An arginine near the end of a helix, a positive charge just one turn from a pair of glutamates, marks the site considered here on a CC type glutaredoxin from vascular plants (Tracheophyta). The site also takes in the loop after that helix, the N-terminal region and nearby strands. The binder is an antibody Fv. All structures here are modeled, so read every effect on binding as a prediction rather than a measurement.

Target sequence: MERVERMVSENAVVIFSMSSCCMCHVVKSLLCSLGVNPTVYEMDEESDGGDMEEALARIMGDSQVVPTVFIGGKLIGGLDQVMAAHISGSLVPQLKEAGALWL

Starting Fv: VH: QVQLVQSGAEVKKPGASVKVSCKASGYTSTSSGTHWVRQAPGQGLEWMGYITRDSTFIKYAQNFQDRVTMTRDTSISTAYMELSRLRSDDTAVYYCARGGSGDTRHFFLYWGQGTTVTVSS VL: DIVMSQSPSSLSASVGDRVTITCKSSQSVYTSVLGKDLLAWYQQKPGKSPKLLIYWASTRLSGVPDRFSGSGSGTDFTLTISSLQPEDFATYYCQQNRDLYTFGQGTKLEIK

A model of the two together, with the target as the first chain:
């Protein structure tokens, strides 16, 4: 839990990811296309990645833990939640509020 | 809504093992893991561990680490808890529990009816 | 491990009374990830499974009467029943899920 808290507090946009995850690439590509440089944590490449996965599983209620996106320290969710926020027009304002977009 | 139905009462001797089942029925799209909680007669609730739906994550409470095994059969929506090397102080009601969807996913919204396990010589 | 301590262990009260049960954790149960205290209150009647009453320290589960309220933050939490009803005599447990899952020892609420 503490490692997840630190990562999301230190970075404006965080994607918890696995290196082989197709949906994680889609989320990263969407955010990059909006002009965001997300911090991507490849948990399968981290020495404590198993502990981070377990913490995220508790946060997400035993759902798929990748991708999991935080913006400005707040949980957005996975691909479906990011897409819903984008379609509704709420994603870009959240990115700006977090300081991830600077026009 | 989710309903959790557990296997029936068991009487065991010290040194034996017991395996309790917990079958989810009704709406099964919740992603919450299955937790196991026991309660000795006249005592409080004691968390034993959890297993995720796909068995990716299994965590045991430290005092059960050596003796408990949690498994799942997803084809029949059933979780299992096996406790080995039983002692008389393992006599308790054993509950399975799950979180809900959304905001309640971190908490035990659904509980099984409990399985009484009696360990006596 | 986070130890949960409830007070009192038992309590006698009459229908219509206001009662207060406290729960103290050995460490903060707050998480910035959700902006919530990871604390719940459960009710258990003899021979029955526990029932969730309150989650995130102060959020009542749908269908729980509004006489039940939760308060507190960090390490100190309170369950209040503002006007006891006959069906409220039960044992109450707090639970944290910040670091694994730990229950308080329980508070038995008995009719006077």
């Amino acid at each position: 839990m503490e490692r997840v808290e630190r990562m999301v507090s230190e970075n404006a946009v965080v994607i918890f990811s696995m290196s082989s995850c197709c949906m994680c690439h889609v989320v990263k590509s969407l955010l990059c296309s909006l002009g965001v440089n997300p911090t991507v944590y490849e948990m399968d490449e981290e020495s404590d990645g198993g502990d981070m996965e377990e913490a995220l599983a508790r946060i997400m209620g035993d759902s798929q833990v990748v991708p999991t996106v935080f913006i400005g320290g707040k949980l957005i969710g996975g691909l479906d939640q990011v897409m819903a926020a984008h379609i509704s027009g709420s994603l870009v304002p959240q990115l700006k509020e977090a300081g991830a977009l600077w026009l | 809504q989710v309903q959790l139905v557990q296997s029936g009462a068991e009487v065991k001797k010290p040194g034996a093992s017991v395996k309790v089942s917990c079958k989810a029925s009704g709406y099964t799209s919740t992603s919450s893991g299955t937790h196991w909680v026991r309660q000795a007669p006249g005592q409080g609730l004691e968390w034993m561990g959890y297993i995720t739906r796909d068995s990716t994550f299994i965590k045991y409470a430290q005092n059960f680490q050596d003796r408990v095994t949690m498994t799942r059969d997803t084809s029949i929506s059933t979780a299992y808890m096996e406790l080995s090397r039983l002692r008389s102080d393992d006599t308790a009601v054993y509950y399975c529990a799950r979180g809900g969807s959304g905001d309640t996913r971190h908490f035990f919204l659904y509980w099984g009816q409990g399985t009484t396990v009696t360990v006596s010589s | 491990d986070i130890v949960m301590s409830q007070s009192p262990s038992s309590l006698s009260a009459s229908v219509g009374d206001r009662v207060t049960i406290t729960c103290k954790s050995s460490q903060s149960v707050y998480t910035s990830v959700l902006g919530k205290d990871l604390l719940a209150w459960y009710q258990q009647k003899p021979g029955k499974s526990p029932k969730l009453l309150i989650y995130w320290a102060s959020t009542r589960l749908s269908g729980v009467p509004d006489r039940f309220s939760g308060s507190g933050s960090g390490t100190d939490f309170t369950l209040t029943i503002s006007s006891l009803q006959p069906e409220d005599f039960a044992t109450y447990y707090c639970q944290q899920n910040r670091d694994l899952y730990t229950f308080g020892q329980g508070t038995k609420l008995e009719i006077k």

Numbering runs sequentially along each chain. Antibody residues carry the label VH or VL, and all other numbered residues belong to the target. Each round compares one mutation with the reference, the best design so far. At first this is the starting Fv, which cannot be placed on the target with confidence.

Round 1 makes VL p.Ser32His in CDR-L1, which is computed to be unfavorable. An imidazole ring replaces a small hydroxyl side chain, but neither version has a reliable binding mode, so no contact explains the loss.

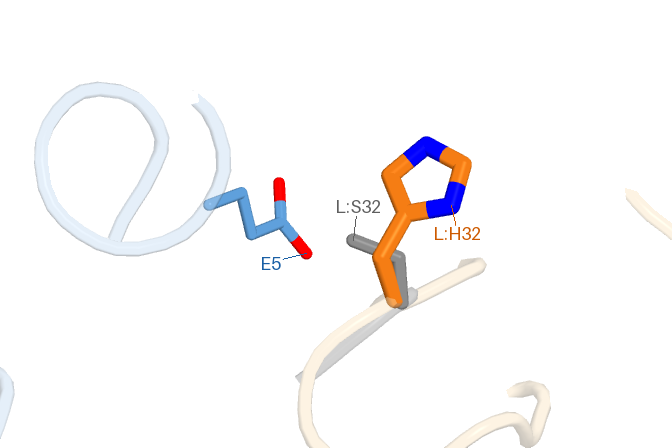
VL p.Ser32His near target Glu5, with the old side chain in gray, the new one in orange and the target in blue. Each close-up shows one of several predicted models, with close polar atoms joined by dashes; the discussion ignores those that don't recur across predictions.

In round 2, VH p.Ser29Leu in CDR-H1 leaves predicted binding about the same. The leucine adds nonpolar surface but finds no lasting partner on the target, and the reference keeps its serine.

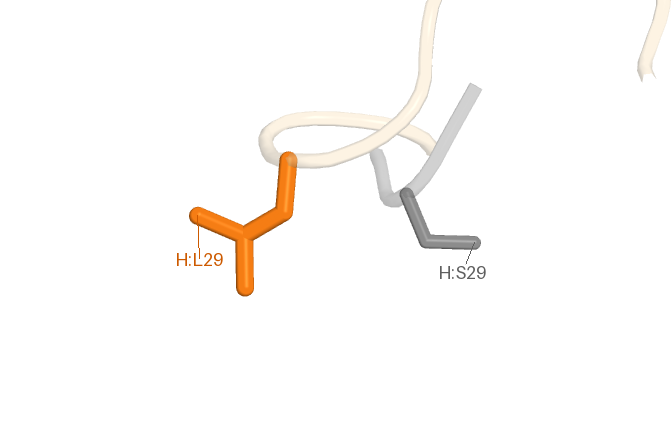
VH p.Ser29Leu, with no target residue near enough to draw.

Round 3 tries VL p.Tyr101Leu in CDR-L3 and comes out level in the prediction. The aliphatic side chain that replaces the ring makes no consistent contact with the target, and it is not adopted.

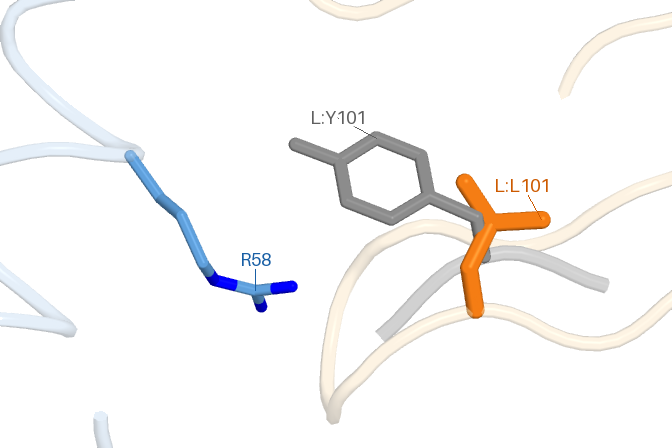
VL p.Tyr101Leu beside target Arg58.

VL p.Arg98Tyr, in CDR-L3, underperforms in silico in round 4. It trades a positive charge for a neutral ring, but with the complex uncertain before and after, the cost cannot be traced to a contact.

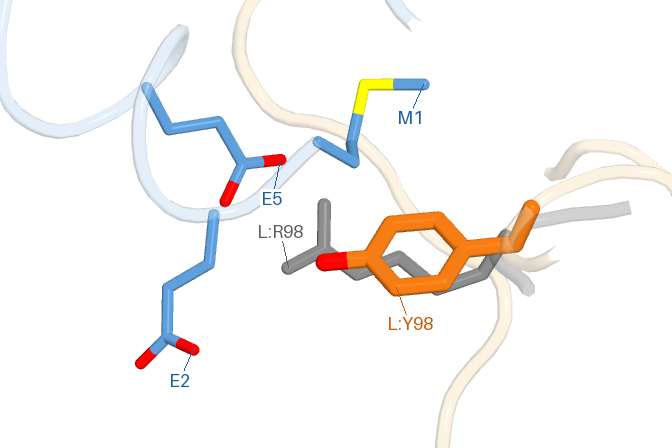
VL p.Arg98Tyr with target Met1, Glu2 and Glu5.

Round 5 introduces VH p.His106Arg in CDR-H3, which is predicted to weaken binding. A compact ring gives way to a long, charged chain. The Fv still has no dependable placement, so the cause stays open.

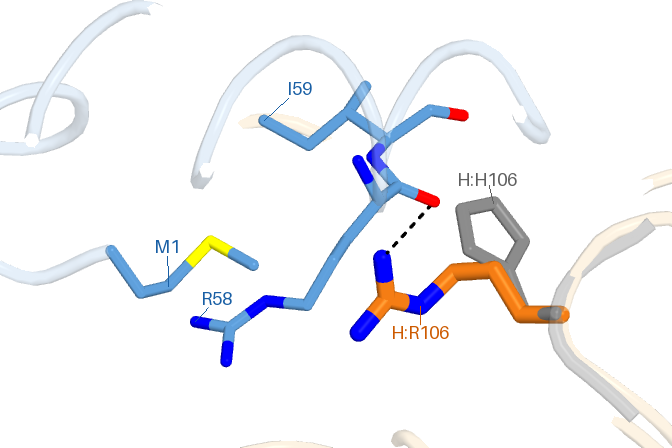
VH p.His106Arg near target Met1, Arg58 and Ile59.

In round 6, VL p.Thr31Tyr in CDR-L1 comes out behind in the prediction. Tyrosine retains a hydroxyl but mounts it on a large, rigid ring, and the model remains too uncertain to show what it touches.

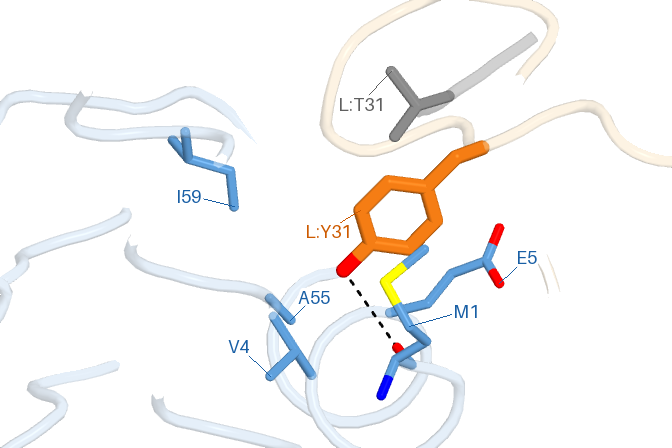
VL p.Thr31Tyr among target Met1, Val4, Glu5, Ala55 and Ile59.

Round 7 reverses a charge in CDR-H2 with VH p.Asp54Lys, and the change is computed to be unfavorable. Without a trustworthy complex, an effect of charge cannot be separated from one of side-chain length.

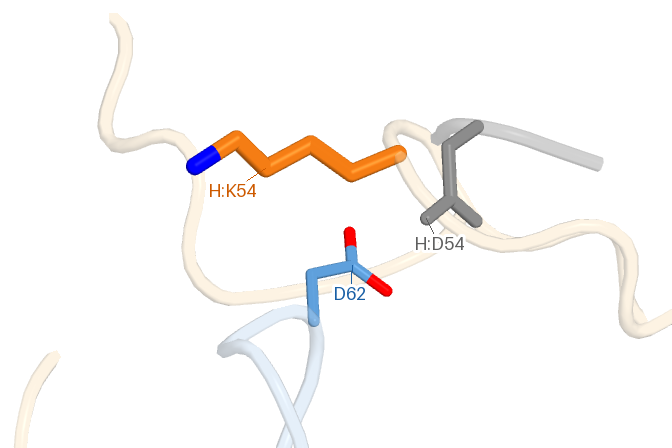
VH p.Asp54Lys beside target Asp62.

With VL p.Val33Phe in CDR-L1, round 8 underperforms in silico. The position stays hydrophobic while growing larger, so bulk may be the problem, though no settled binding mode confirms this. The starting Fv is still the reference.

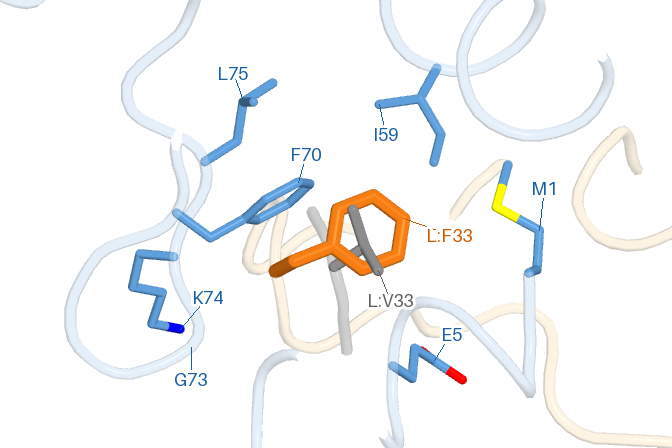
VL p.Val33Phe with target residues including Glu5, Ile59, Phe70 and Leu75.

Round 9 makes VL p.Thr31Met in CDR-L1, which is predicted to strengthen binding greatly. Where the threonine version has no clear placement, this Fv takes up a defined one, with the methionine resting against target Met1 and Ile59. A flexible, unbranched, nonpolar chain can plausibly mold itself to these hydrophobic neighbors, whereas threonine may be too short and polar and tyrosine too broad and stiff. This variant becomes the reference.

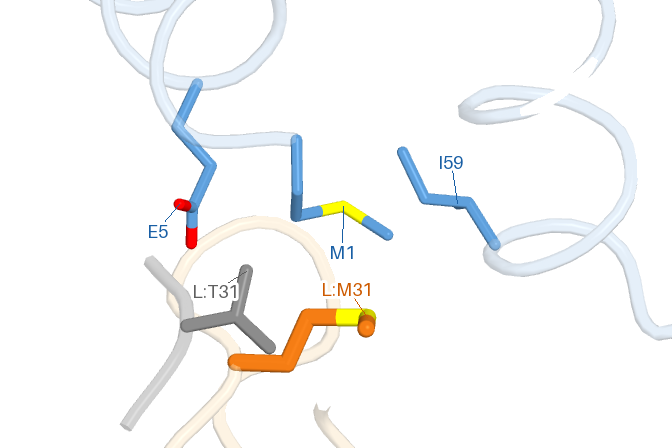
VL p.Thr31Met with target Met1, Glu5 and Ile59.

In round 10, VL p.Leu100Thr in CDR-L3 is computed to be neutral. Leucine and threonine each only graze target Arg58, which probably explains why a smaller, more polar side chain matters so little. The leucine stays.

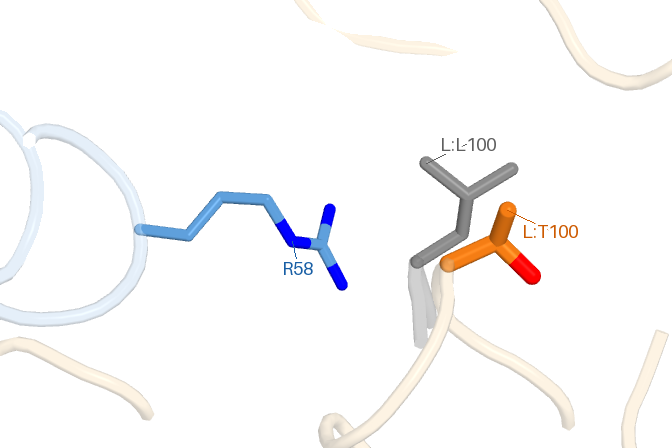
VL p.Leu100Thr beside target Arg58.

Round 11 tests VH p.Phe57Asn in CDR-H2 and comes out far behind in the prediction. The phenylalanine lies across Glu53, Glu54 and Ala57 of the target helix and reaches Ser63 in the following loop. With asparagine, the Fv no longer docks reliably. The likely reason is that a short polar amide cannot cover the same surface: even glutamates have carbon stems against which a large side chain can pack.

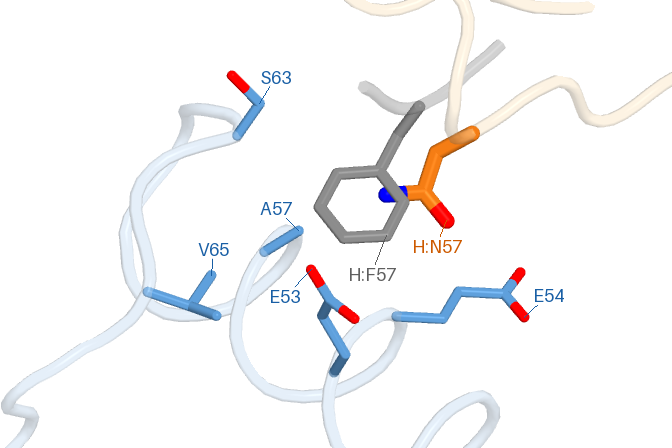
VH p.Phe57Asn with target Glu53, Glu54, Ala57, Ser63 and Val65.

VH p.Ser32Tyr, in CDR-H1, performs on a par with the reference in silico in round 12. The serine only brushes target Gly61 and Asp62, while the tyrosine settles against Ala57, Arg58 and Gly61 and forms a backbone-to-backbone hydrogen bond with Gly61. The contacts do not explain why this brings no gain, and the mutation is set aside.

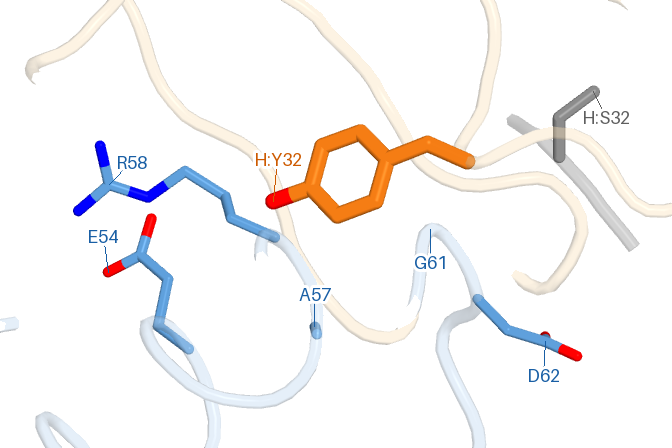
VH p.Ser32Tyr with target Glu54, Ala57, Arg58, Gly61 and Asp62.

Round 13 puts VH p.Ser32Asp at the same position, with no appreciable change in predicted binding. In place of serine's glancing contacts, the aspartate hydrogen-bonds to both the backbone and the side chain of target Ser63. It also presses against Asp62, and repulsion between the like charges may cancel the benefit. Serine is retained.

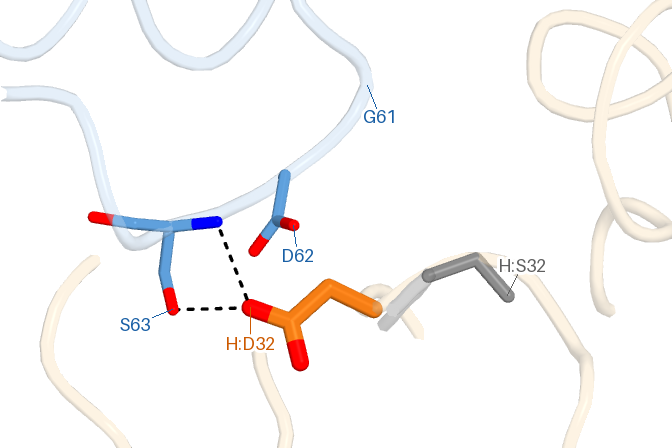
VH p.Ser32Asp near target Gly61, Asp62 and Ser63.

In round 14, VH p.Asp54Tyr in CDR-H2 comes out even in the prediction. The aspartate's hydrogen bond to target Ser63 disappears, the tyrosine leans on Gln64, and VH Thr52 gains contact with Asp62. This looks like a fair exchange of a polar bond for packing, and the reference is unchanged.

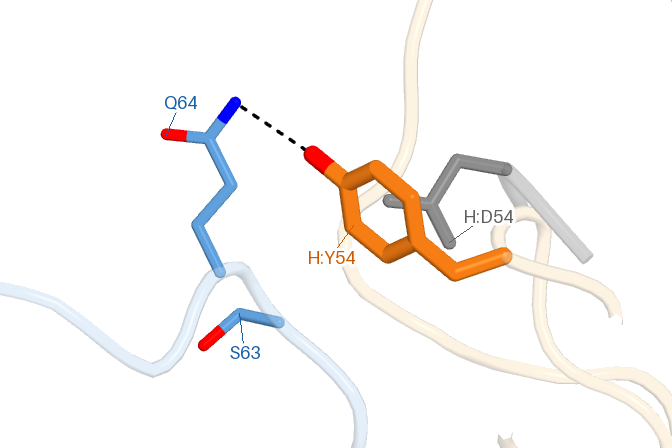
VH p.Asp54Tyr beside target Ser63 and Gln64.

Round 15 makes VH p.Gly33Phe in CDR-H1, which is computed to be strongly favorable. Glycine, lacking a side chain, has no stable contact with the target. The phenylalanine covers Ala57, Arg58, Gly61 and Asp62, where the helix turns into the loop. Nearby, VH Ser32 gains a hydrogen bond to the Ser63 backbone, and VH Tyr50 comes to lie against Arg58. Because target Gly61 has no side chain either, the ring probably finds room to sit close to the main chain, filling a gap and helping its neighbors engage. The mutation joins VL Met31 in the new reference.

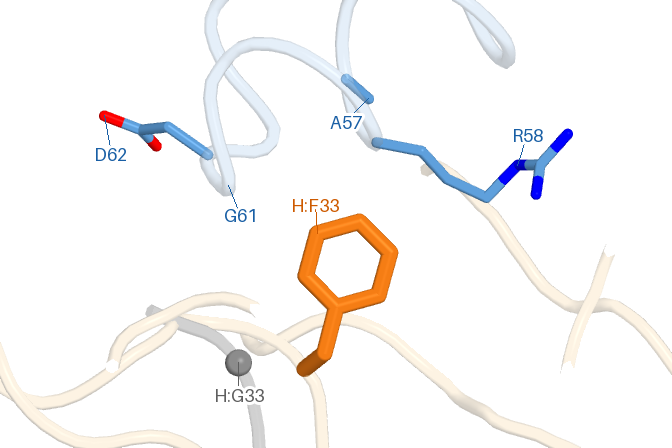
VH p.Gly33Phe with target Ala57, Arg58, Gly61 and Asp62.

Round 16 applies VL p.Arg98Tyr in CDR-L3 to this reference, and it is predicted to weaken binding. The arginine forms a salt bridge with target Glu5. Tyrosine hydrogen-bonds to that glutamate and packs against it and Met1, but these contacts apparently do not make up for the lost charge pair. The result agrees with round 4, and the arginine stays.

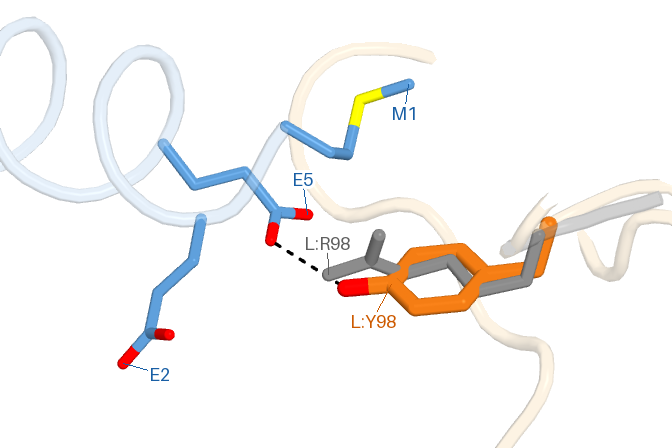
VL p.Arg98Tyr near target Met1, Glu2 and Glu5.

In round 17, VH p.Phe57Arg in CDR-H2 roughly matches the reference in silico. Arginine keeps the ring's contacts with target Ala57 and Ser63, reaches Val65, forms a salt bridge with Glu53 and hydrogen-bonds to the Ser63 backbone. In return, the packing on Glu54 goes, VH Phe33 loses touch with Arg58, and VH Tyr50 loses its hydrogen bond to Glu54. Gains and losses seem to balance, so phenylalanine remains. Together with the asparagine result, this suggests that the position needs size and reach more than aromaticity.

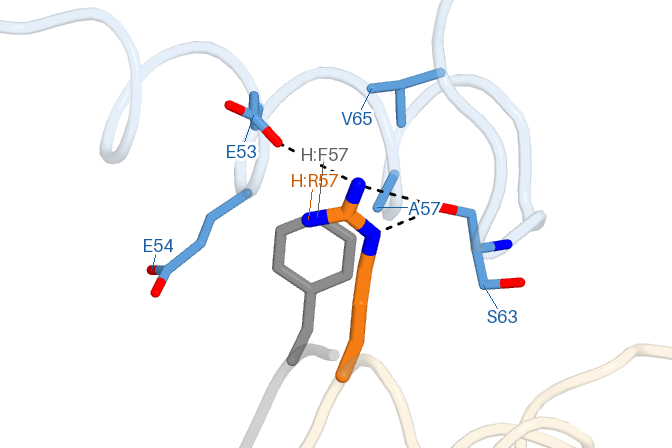
VH p.Phe57Arg with target Glu53, Glu54, Ala57, Ser63 and Val65.

The best design of the series carries VL p.Thr31Met and VH p.Gly33Phe. It comes out far ahead of the starting Fv in the prediction, and its interface is modeled with moderate confidence.

Final Fv: VH: QVQLVQSGAEVKKPGASVKVSCKASGYTSTSSFTHWVRQAPGQGLEWMGYITRDSTFIKYAQNFQDRVTMTRDTSISTAYMELSRLRSDDTAVYYCARGGSGDTRHFFLYWGQGTTVTVSS VL: DIVMSQSPSSLSASVGDRVTITCKSSQSVYMSVLGKDLLAWYQQKPGKSPKLLIYWASTRLSGVPDRFSGSGSGTDFTLTISSLQPEDFATYYCQQNRDLYTFGQGTKLEIK

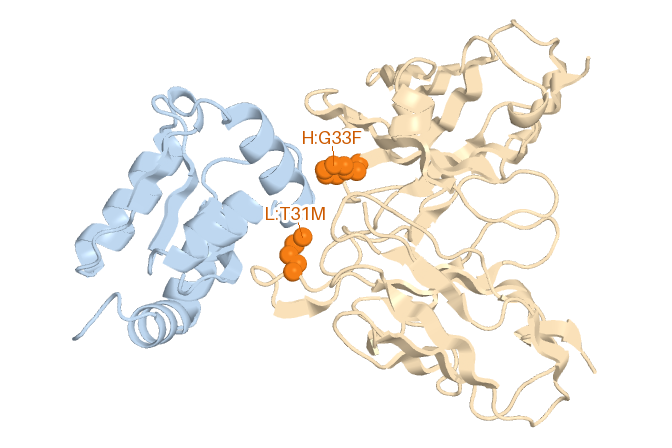
The whole final complex, with the target in pale blue, the Fv in pale orange and the side chains from VL p.Thr31Met and VH p.Gly33Phe as orange spheres.

Against this target, the predictions favor large side chains over the helix and loop running from Glu53 to Ser63. That means an aromatic ring at VH 33 to cover the turn around Gly61, and phenylalanine or a long residue such as arginine at VH 57. Polar contacts surround this packing in the model. VH Tyr50 and VH Lys59 engage target Glu54, VH Ser32 and VH Asp54 hydrogen-bond to Ser63, and VH His106 bonds to the backbone of Arg58 and Ile59.

On the other part of the site, the predictions favor a flexible nonpolar side chain at VL 31, against target Met1, and a positive charge at VL 98, opposite Glu5. They prefer the small VL Ser32, which hydrogen-bonds to Glu5, and the compact VL Val33, which sits against Ile59 and Phe70 while its backbone pairs with Leu75.

The substitutions to avoid, by the same predictions, are the bulky rings tried at VL 31 to 33, tyrosine at VL 98, a short polar residue at VH 57, lysine at VH 54 and arginine at VH 106. Several of these are tested only in an Fv with no reliable placement, so their causes remain uncertain. The mutations tried at VH 29, VH 32, VL 100 and VL 101 make little computed difference, even where they add contacts.